# Substitutions in a minibinder against a DNA-binding response regulator

The binder covers a surface built around an exposed β-strand, with helices and loops on either side. It lies on a DNA-binding response regulator from Gammaproteobacteria, and the sequence shown may be one domain of that protein.

Target sequence: MKILIADDHAVVRQGYVSLLSMALDPCEVVEAASGEEACEYCRVHQPDLIIMDVGLPGISGIESAARILEDQQDARILFFSMYNEVPIVKRALQVGAMGYITKSCDTDILIKAVQRVAEGEIFVEYDLIMKSSFNDQASESSKLQQLTRRQFEVFSMLARGLSNDEIAHALAIEKKTVANTVTAIKSSLGIESMAKLVFFAIDAGLVQICTQPAVSVAQA

Starting binder, 65 residues: MPKYLRFTRREILLAYESIELAAPEVPPGSDAFTVRKEEDGLFIITADGRVFEFDPRSFELTRIR

Here is the predicted structure of the unmutated complex.
Amino acid sequence: MKILIADDHAVVRQGYVSLLSMALDPCEVVEAASGEEACEYCRVHQPDLIIMDVGLPGISGIESAARILEDQQDARILFFSMYNEVPIVKRALQVGAMGYITKSCDTDILIKAVQRVAEGEIFVEYDLIMKSSFNDQASESSKLQQLTRRQFEVFSMLARGLSNDEIAHALAIEKKTVANTVTAIKSSLGIESMAKLVFFAIDAGLVQICTQPAVSVAQA
Amino acid sequence: MPKYLRFTRREILLAYESIELAAPEVPPGSDAFTVRKEEDGLFIITADGRVFEFDPRSFELTRIR
């Protein structure tokens, strides 16, 4: 069995590679440090399973998964992420992944998820489904599910503090396309300013005030 | 080598919807939901001793165990 693991933290990624190699029968584990690397590997090779971190540098794991599934509709993607917020989990599931688990889970859950997805089963951590259940009220976070794929990726980067230039570079699109997309996001969410967009992202759980910011801002 | 039944992308989304429908029936303390596709096109949802059958064509969910 050939597994691709995409995670940008080399020491942590190597720990998972060792765990999977020891716990699974014959398996080959291949590494990627970015979404772009993961997409390129899948274009040339076709791993049996892809373990995808959501928080990759450049394009997100969600965008990476969407691109892989566009080229290979039967790709088996298991998200393995620090993120457990409803809008992120729901967007990841909408891409067509076969599973989603958090990095806070026991290693037994990771091994079980890999084995089940490799057998063609969908595997989802119980708590993630309960957070995203039908009992969810009409909240600000539910409006995010109406965004297009491009709009959601741009919104997530804005919420992390990336500039329009940084977003344009990461997505390989024109800066004016980013600006038009930002305008469309504001219209769809009914938001007039960037300050309100950041408050919306906090309310939706994309940005946690009590945790270290996940955003890198390059300012000279 | 066992033949694995593959989900189409549409079927994956329907499987996630079937889990959400079944979630109120699953007792607390389950560590995961699983969904298996059967050869007749039905989905079997399992969690912690509970089993449901979902028909993605009629959108019907039935608890069977």

The binder's first strand pairs with target Ile122 and Val124, while its first helix runs from target Leu93 toward Ile129. Every residue numbered above 65 belongs to the target, and all substitutions are in the binder. Each round alters the best design so far, called the reference, and is compared with it. All structures and effects come from prediction rather than measurement, and real binding may differ.

## The strand and the N-terminal loop

Round 1 makes A32N in the binder's strand, where alanine rests against target Phe123. By the model's reckoning, the variant is a weaker binder than the reference. It cannot be placed reliably on the target, so its contacts are unknown. A larger, polar side chain may fit poorly beside the aromatic ring.

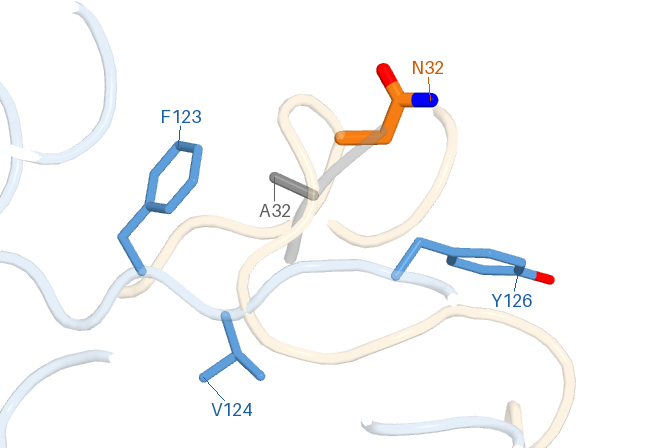
A32N overlaid on the reference pose near Phe123, Val124 and Tyr126, with the old side chain gray, the new one orange and target residues blue. In every panel, a dashed line is a polar contact in that particular model; the text counts only contacts that most of the models share.

Round 2 makes R6Y in the N-terminal loop, where arginine forms a salt bridge with target Asp74 but also approaches the like-charged Arg76. The substitution is predicted to weaken the interaction, and no dependable pose emerges. Losing the salt bridge probably costs more than relieving the repulsion gains.

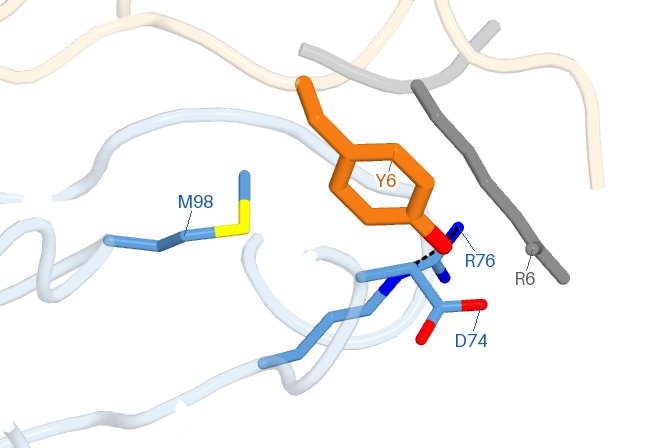
R6Y near target Asp74, Arg76 and Met98.

Round 3 combines R6I/Y16M. Besides the arginine, this replaces a helix tyrosine that contacts target Leu93, Ile122 and Val124 and hydrogen-bonds to the backbone of Ala97 and Gly99. With both in place, the target is expected to be engaged less well than by the reference. The binding position is uncertain. Isoleucine lacks the charge and methionine the ring and hydroxyl, so either could be responsible.

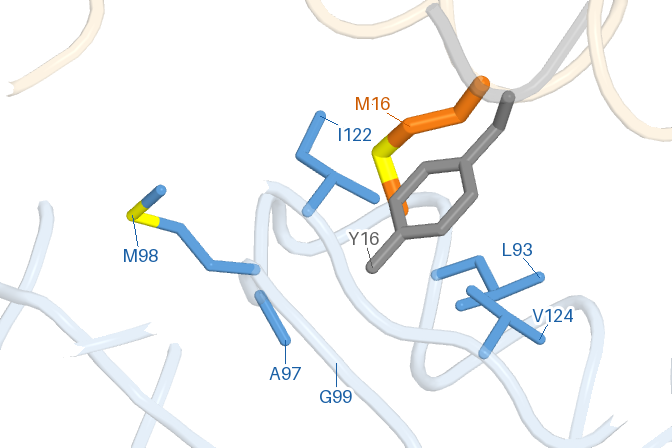
Y16M overlaid on the reference pose among target Leu93, Ala97, Gly99, Ile122 and Val124.

Round 4 makes L21I/V35E. Leu21, in the helix, has no lasting target contact, whereas Val35 pairs its backbone with target Ile122 and leans on that residue. This variant is a weaker predicted binder than the reference, with no trustworthy pose. A charge beside the nonpolar Ile122 is the likelier cause, although L21I could disturb the binder's fold.

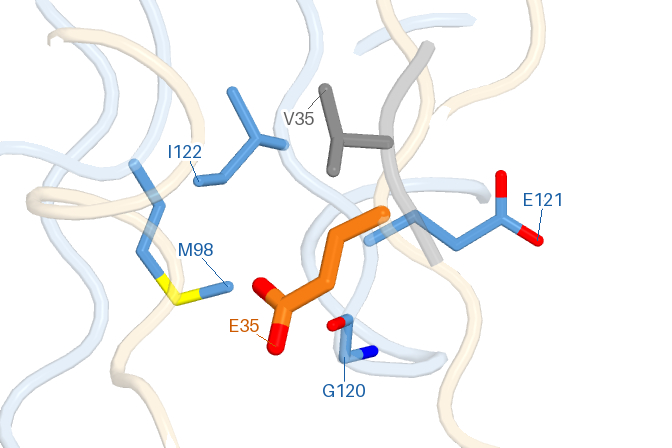
V35E overlaid on the reference pose near target Met98, Glu121 and Ile122.

Round 5 makes Y4E/F7Y in the N-terminal loop, where Tyr4 lies against target Glu119 and Phe7 against Met98 and Ile122. The model rates the variant a weaker binder and leaves its placement unresolved. Glutamate may repel Glu119, or the added hydroxyl may suit the nonpolar patch poorly.

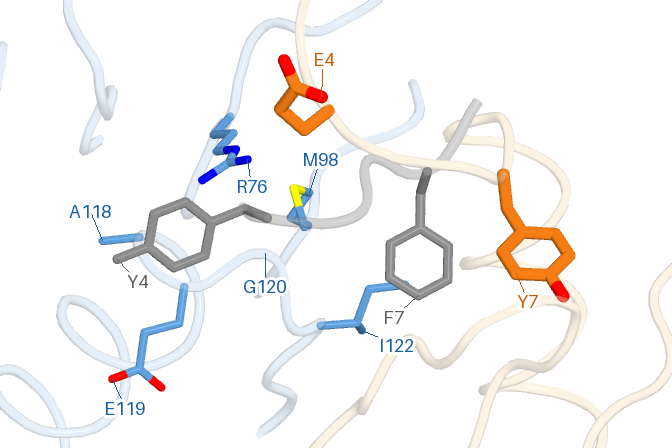
Y4E/F7Y overlaid on the reference pose near target Met98, Glu119 and Ile122.

## The helix and its neighbors

Round 6 pairs R6T/E20L, replacing the salt-bridging arginine and a helix glutamate that contacts target Phe134. The pair weakens the modelled interaction, and the docking is unreliable. Leucine would seem a reasonable neighbor for phenylalanine, but any benefit may be masked by the loss of Arg6, which every variant lacking it has tolerated poorly.

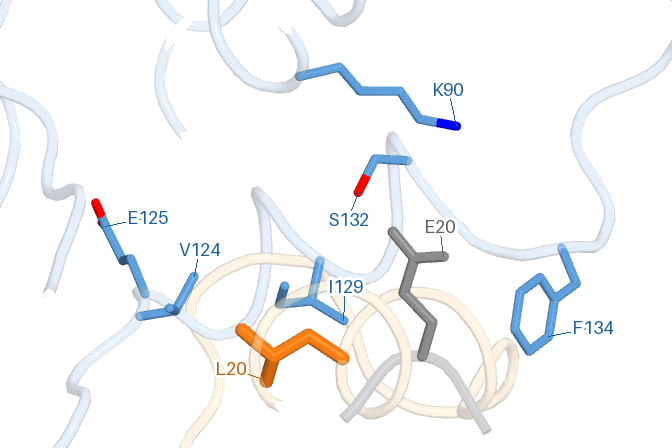
E20L overlaid on the reference pose near target Ile129, Ser132 and Phe134.

Round 7 makes L13M in the helix, where leucine sits against target Gln94. With methionine in place, the target is predicted to be engaged far better, and this variant becomes the reference. Met13 keeps the Gln94 contact, and the neighboring Ile12 now also reaches target Met98. The flexible, unbranched side chain may let the helix seat more closely, though so modest a change in contacts hardly explains the size of the gain.

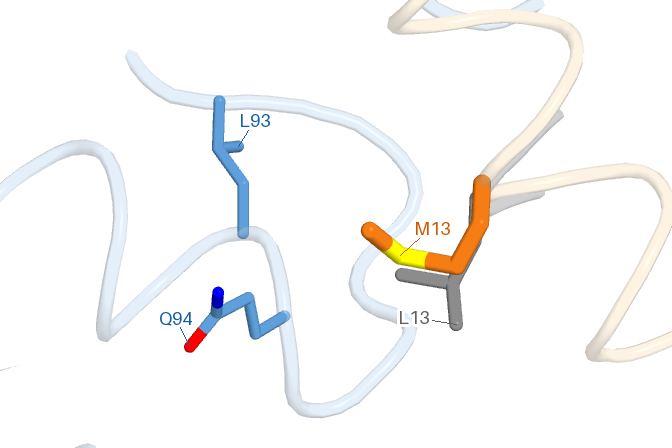
L13M beside target Leu93 and Gln94.

Round 8 makes Y16F, removing only the hydroxyl from the tyrosine that bonds to the backbone of target Ala97 and Gly99. The variant is a far weaker computed binder than the reference, and its pose is indeterminate. Since the ring remains, the hydrogen bonds appear to be what anchors this residue in its otherwise nonpolar surroundings.

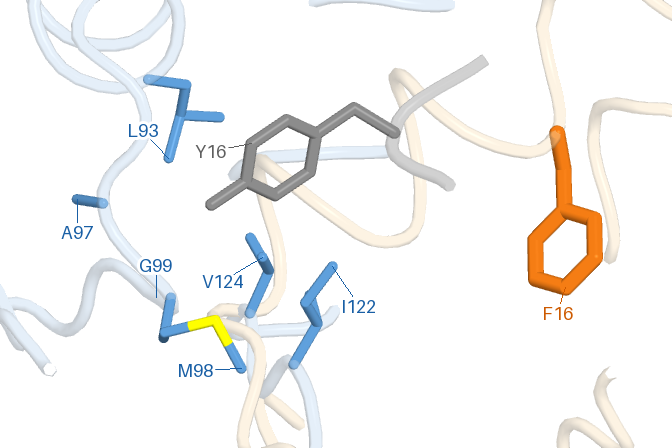
Y16F overlaid on the reference pose among target Leu93, Ala97, Gly99, Ile122 and Val124.

Round 9 makes T34V in the strand, where threonine contacts target Phe123. By the model's reckoning, this is a far weaker binder, without a credible pose. Valine has nearly the same shape, which suggests that the hydroxyl matters, but the contacts show no hydrogen bond to explain why.

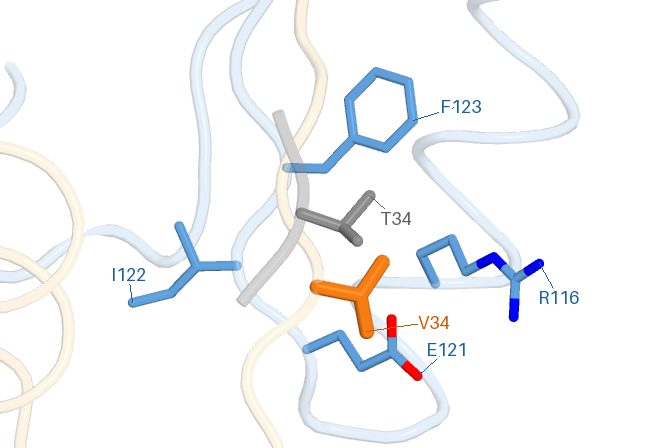
T34V overlaid on the reference pose near target Arg116, Glu121 and Phe123.

Round 10 combines Y16L/F33H. Tyr16 bonds to the Ala97 and Gly99 backbone, while Phe33 pairs its own backbone with target Val124 and sets its ring against Tyr126 and Ile129. The combination greatly weakens the predicted interaction and leaves the binder with no clear position. Loss of the tyrosine hydroxyl could suffice, as in round 8, so the effect of the more polar histidine is unknown.

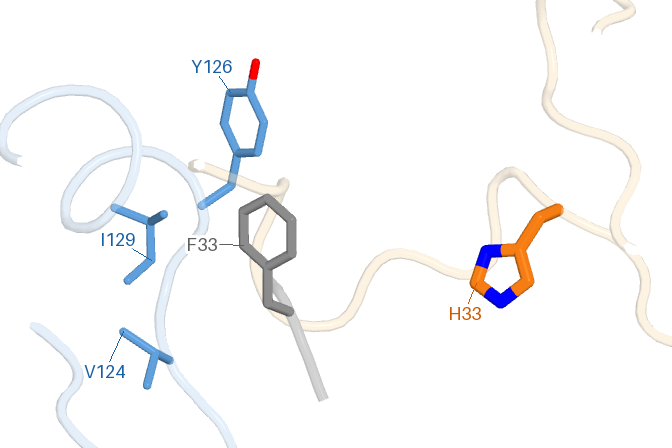
F33H overlaid on the reference pose near target Val124, Tyr126 and Ile129.

Round 11 makes L5I in the N-terminal loop, where leucine only grazes target Gly120. With isoleucine in place, modelled engagement is far worse than for the reference, and no reliable pose is found. That faint contact does not explain the result; branching closer to the backbone might reshape the loop.

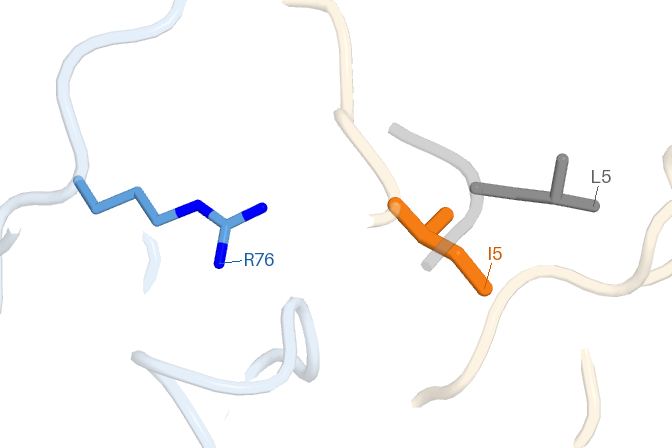
L5I near target Arg76.

## The loop and strand beside target Tyr126

Round 12 makes S30Q in the loop preceding the strand, where serine lies against target Tyr126. The variant is expected to bind far more weakly than the reference, and its placement is doubtful. Glutamine may be too long for the space beside the ring.

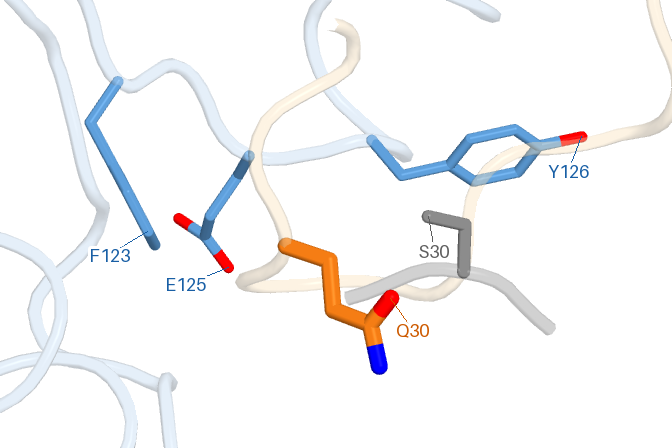
S30Q overlaid on the reference pose near target Phe123, Glu125 and Tyr126.

Round 13 makes F33L/T34M at adjacent strand positions, the first facing target Tyr126 and Ile129 and the second Phe123. The model finds a far weaker binder with no settled pose. Both an aromatic ring and the threonine hydroxyl are lost, and their contributions cannot be separated.

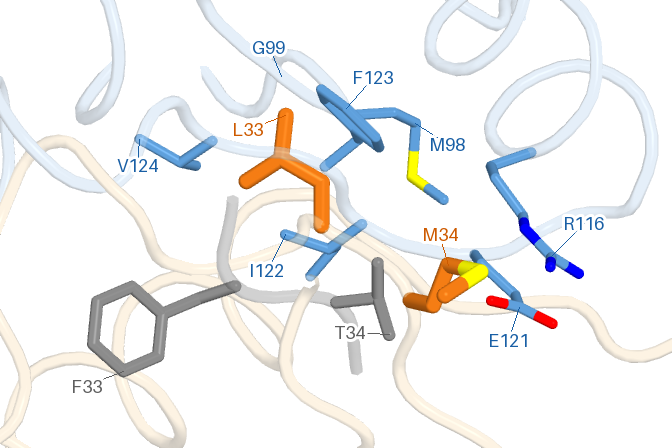
F33L/T34M overlaid on the reference pose near target Arg116, Ile122, Phe123 and Val124.

Round 14 makes D31E/A32G where the loop enters the strand. In the reference, Asp31 contacts target Ile109, forms a salt bridge with Lys112 and shares a backbone hydrogen bond with Tyr126, while Ala32 rests on Phe123. The pair strengthens the predicted interaction and is carried forward with L13M as the new reference.

Glu31 preserves all the aspartate's interactions, and Gly32 only skims the target from Phe123 to Tyr126. Elsewhere, Lys3 gains contact and a backbone hydrogen bond with target Glu119, Arg9 gains a bond to the Gln94 backbone, and Thr34 leaves Phe123. A longer acidic side chain next to a smaller residue may let the binder settle more favorably, but neither substitution can be credited alone.

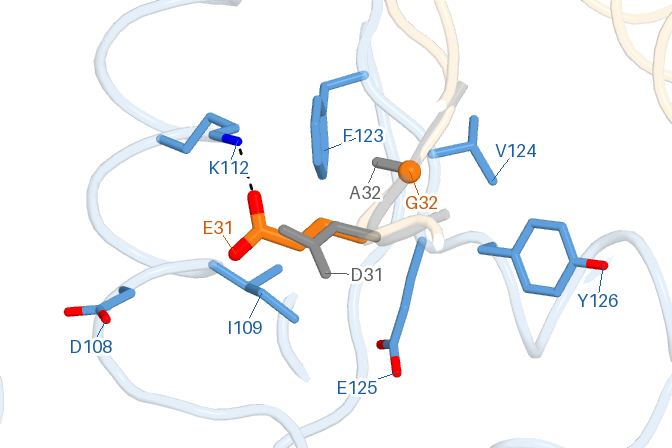
D31E/A32G near target Ile109, Lys112, Phe123 and Tyr126.

Round 15 makes T34V in this reference, where threonine now contacts target Arg116 and Glu121. With valine in place, the target is predicted to be engaged far less well. The binder shifts, Val34 holds no consistent contact, and Arg9 loses its bond to the Gln94 backbone. Together with round 9, this suggests a need for a small polar residue here, plausibly because of the charged target side chains nearby.

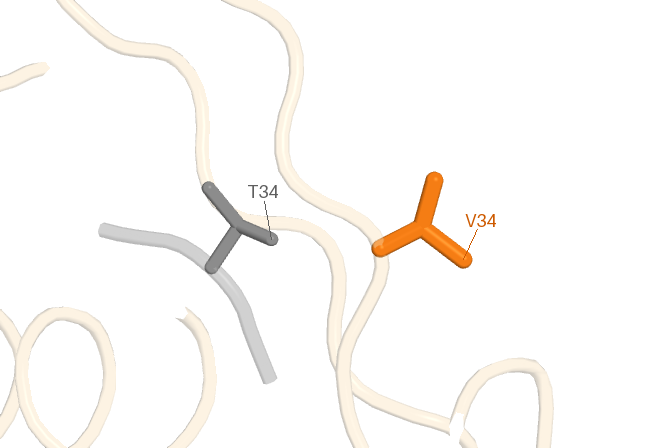
T34V with the reference binder overlaid on the variant's pose, where no target residue is near enough to be drawn.

Round 16 makes P28G/S30A in the loop, where Pro28 brushes target Tyr126 and Ser30 lies against it. The variant is a far weaker modelled binder than the reference. Ala30 keeps the contact, and the backbone hydrogen bond to Tyr126 passes from Pro27 to Gly28. Phe7 picks up target Met98, but Glu31 comes close to the like-charged Asp108. That repulsion, or a loop loosened by losing proline and the serine hydroxyl, could account for the decline.

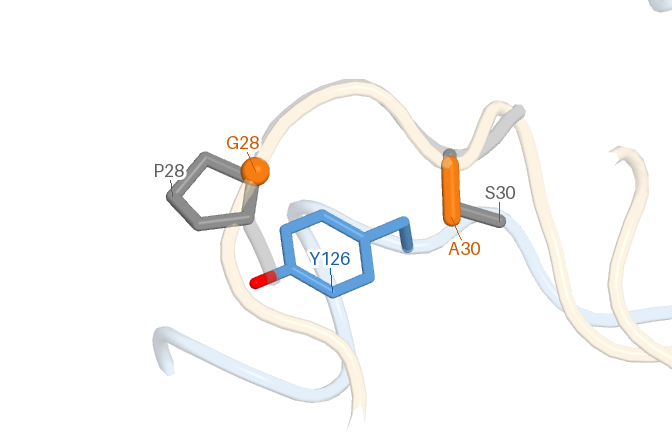
P28G/S30A beside target Tyr126.

## The flanks of the paired strands

Round 17 makes F7D/E31P. Phe7 rests on target Ile122, and Glu31 engages Ile109, Lys112 and the Tyr126 backbone. The model rates the variant a far weaker binder and cannot position it dependably. Aspartate brings charge to a nonpolar contact, while proline gives up the salt bridge and constrains the backbone; either could be damaging.

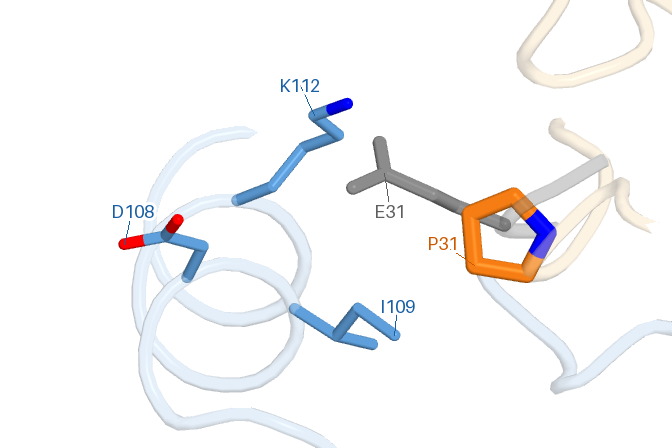
E31P near target Asp108, Ile109 and Lys112.

Round 18 makes F7Y/A23Q, altering the ring against target Ile122 and a helix alanine in light contact with Ile129, Met130 and Ser133. The pair is predicted to weaken the interaction greatly, and the pose is uncertain. The added hydroxyl may be unwelcome, or glutamine may crowd the target helix. Every replacement of Phe7 accompanies another substitution, so its role remains an inference.

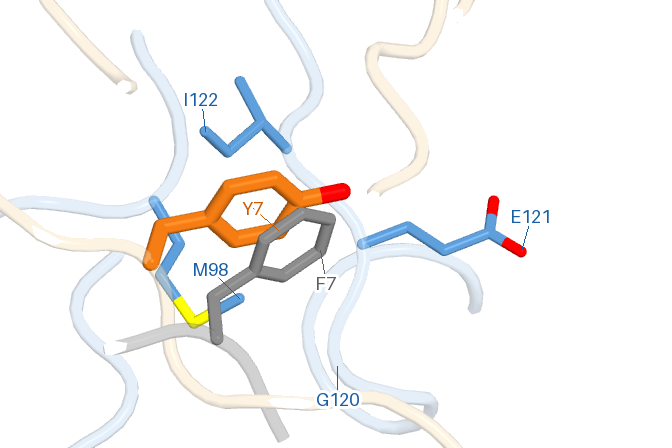
F7Y near target Met98, Gly120, Glu121 and Ile122.

## The complete interface

The best design is the round 14 variant, which carries L13M/D31E/A32G. It is predicted to bind far better than the starting design, and its interface is modelled with confidence.

Final binder: MPKYLRFTRREIMLAYESIELAAPEVPPGSEGFTVRKEEDGLFIITADGRVFEFDPRSFELTRIR

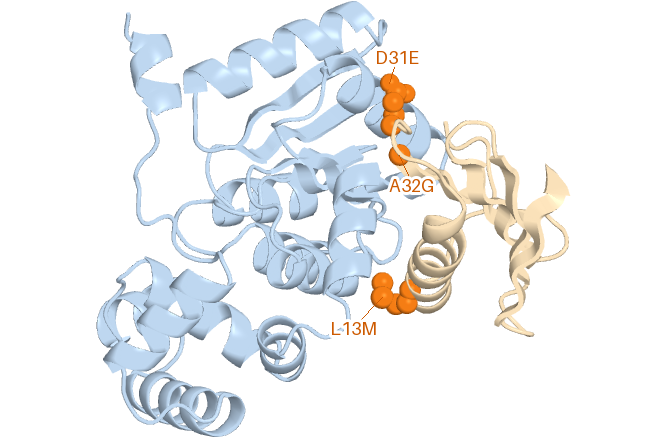
The final complex, with the target pale blue, the binder pale orange and side chains that differ from the start shown as orange spheres.

## What the target wants from a binder

The predictions favor a binder strand that pairs with target Ile122 and Val124, supported by a helix carrying tyrosine at position 16. Its ring meets nonpolar side chains while its hydroxyl bonds to the backbone of target Ala97 and Gly99. Methionine is preferred to leucine at position 13, against Gln94. Phe7, Ile12, Phe33 and Val35 supply nonpolar surface along the interface, although none is tested alone.

At the edges, the predictions favor arginine at position 6 opposite target Asp74, an acidic residue at 31 opposite Lys112, and threonine at 34 near Arg116 and Glu121. Position 32 appears to need a very small side chain, with glycine favored in combination with Glu31. The loop beside target Tyr126 does best with Pro28 and Ser30 retained.

The changes to avoid, on these predictions, are added bulk at binder positions 30 and 32, loss of the charge at 6, and probably charged residues against target Ile122. Even conservative substitutions need caution, since Y16F, T34V and L5I each sharply reduce predicted binding on their own.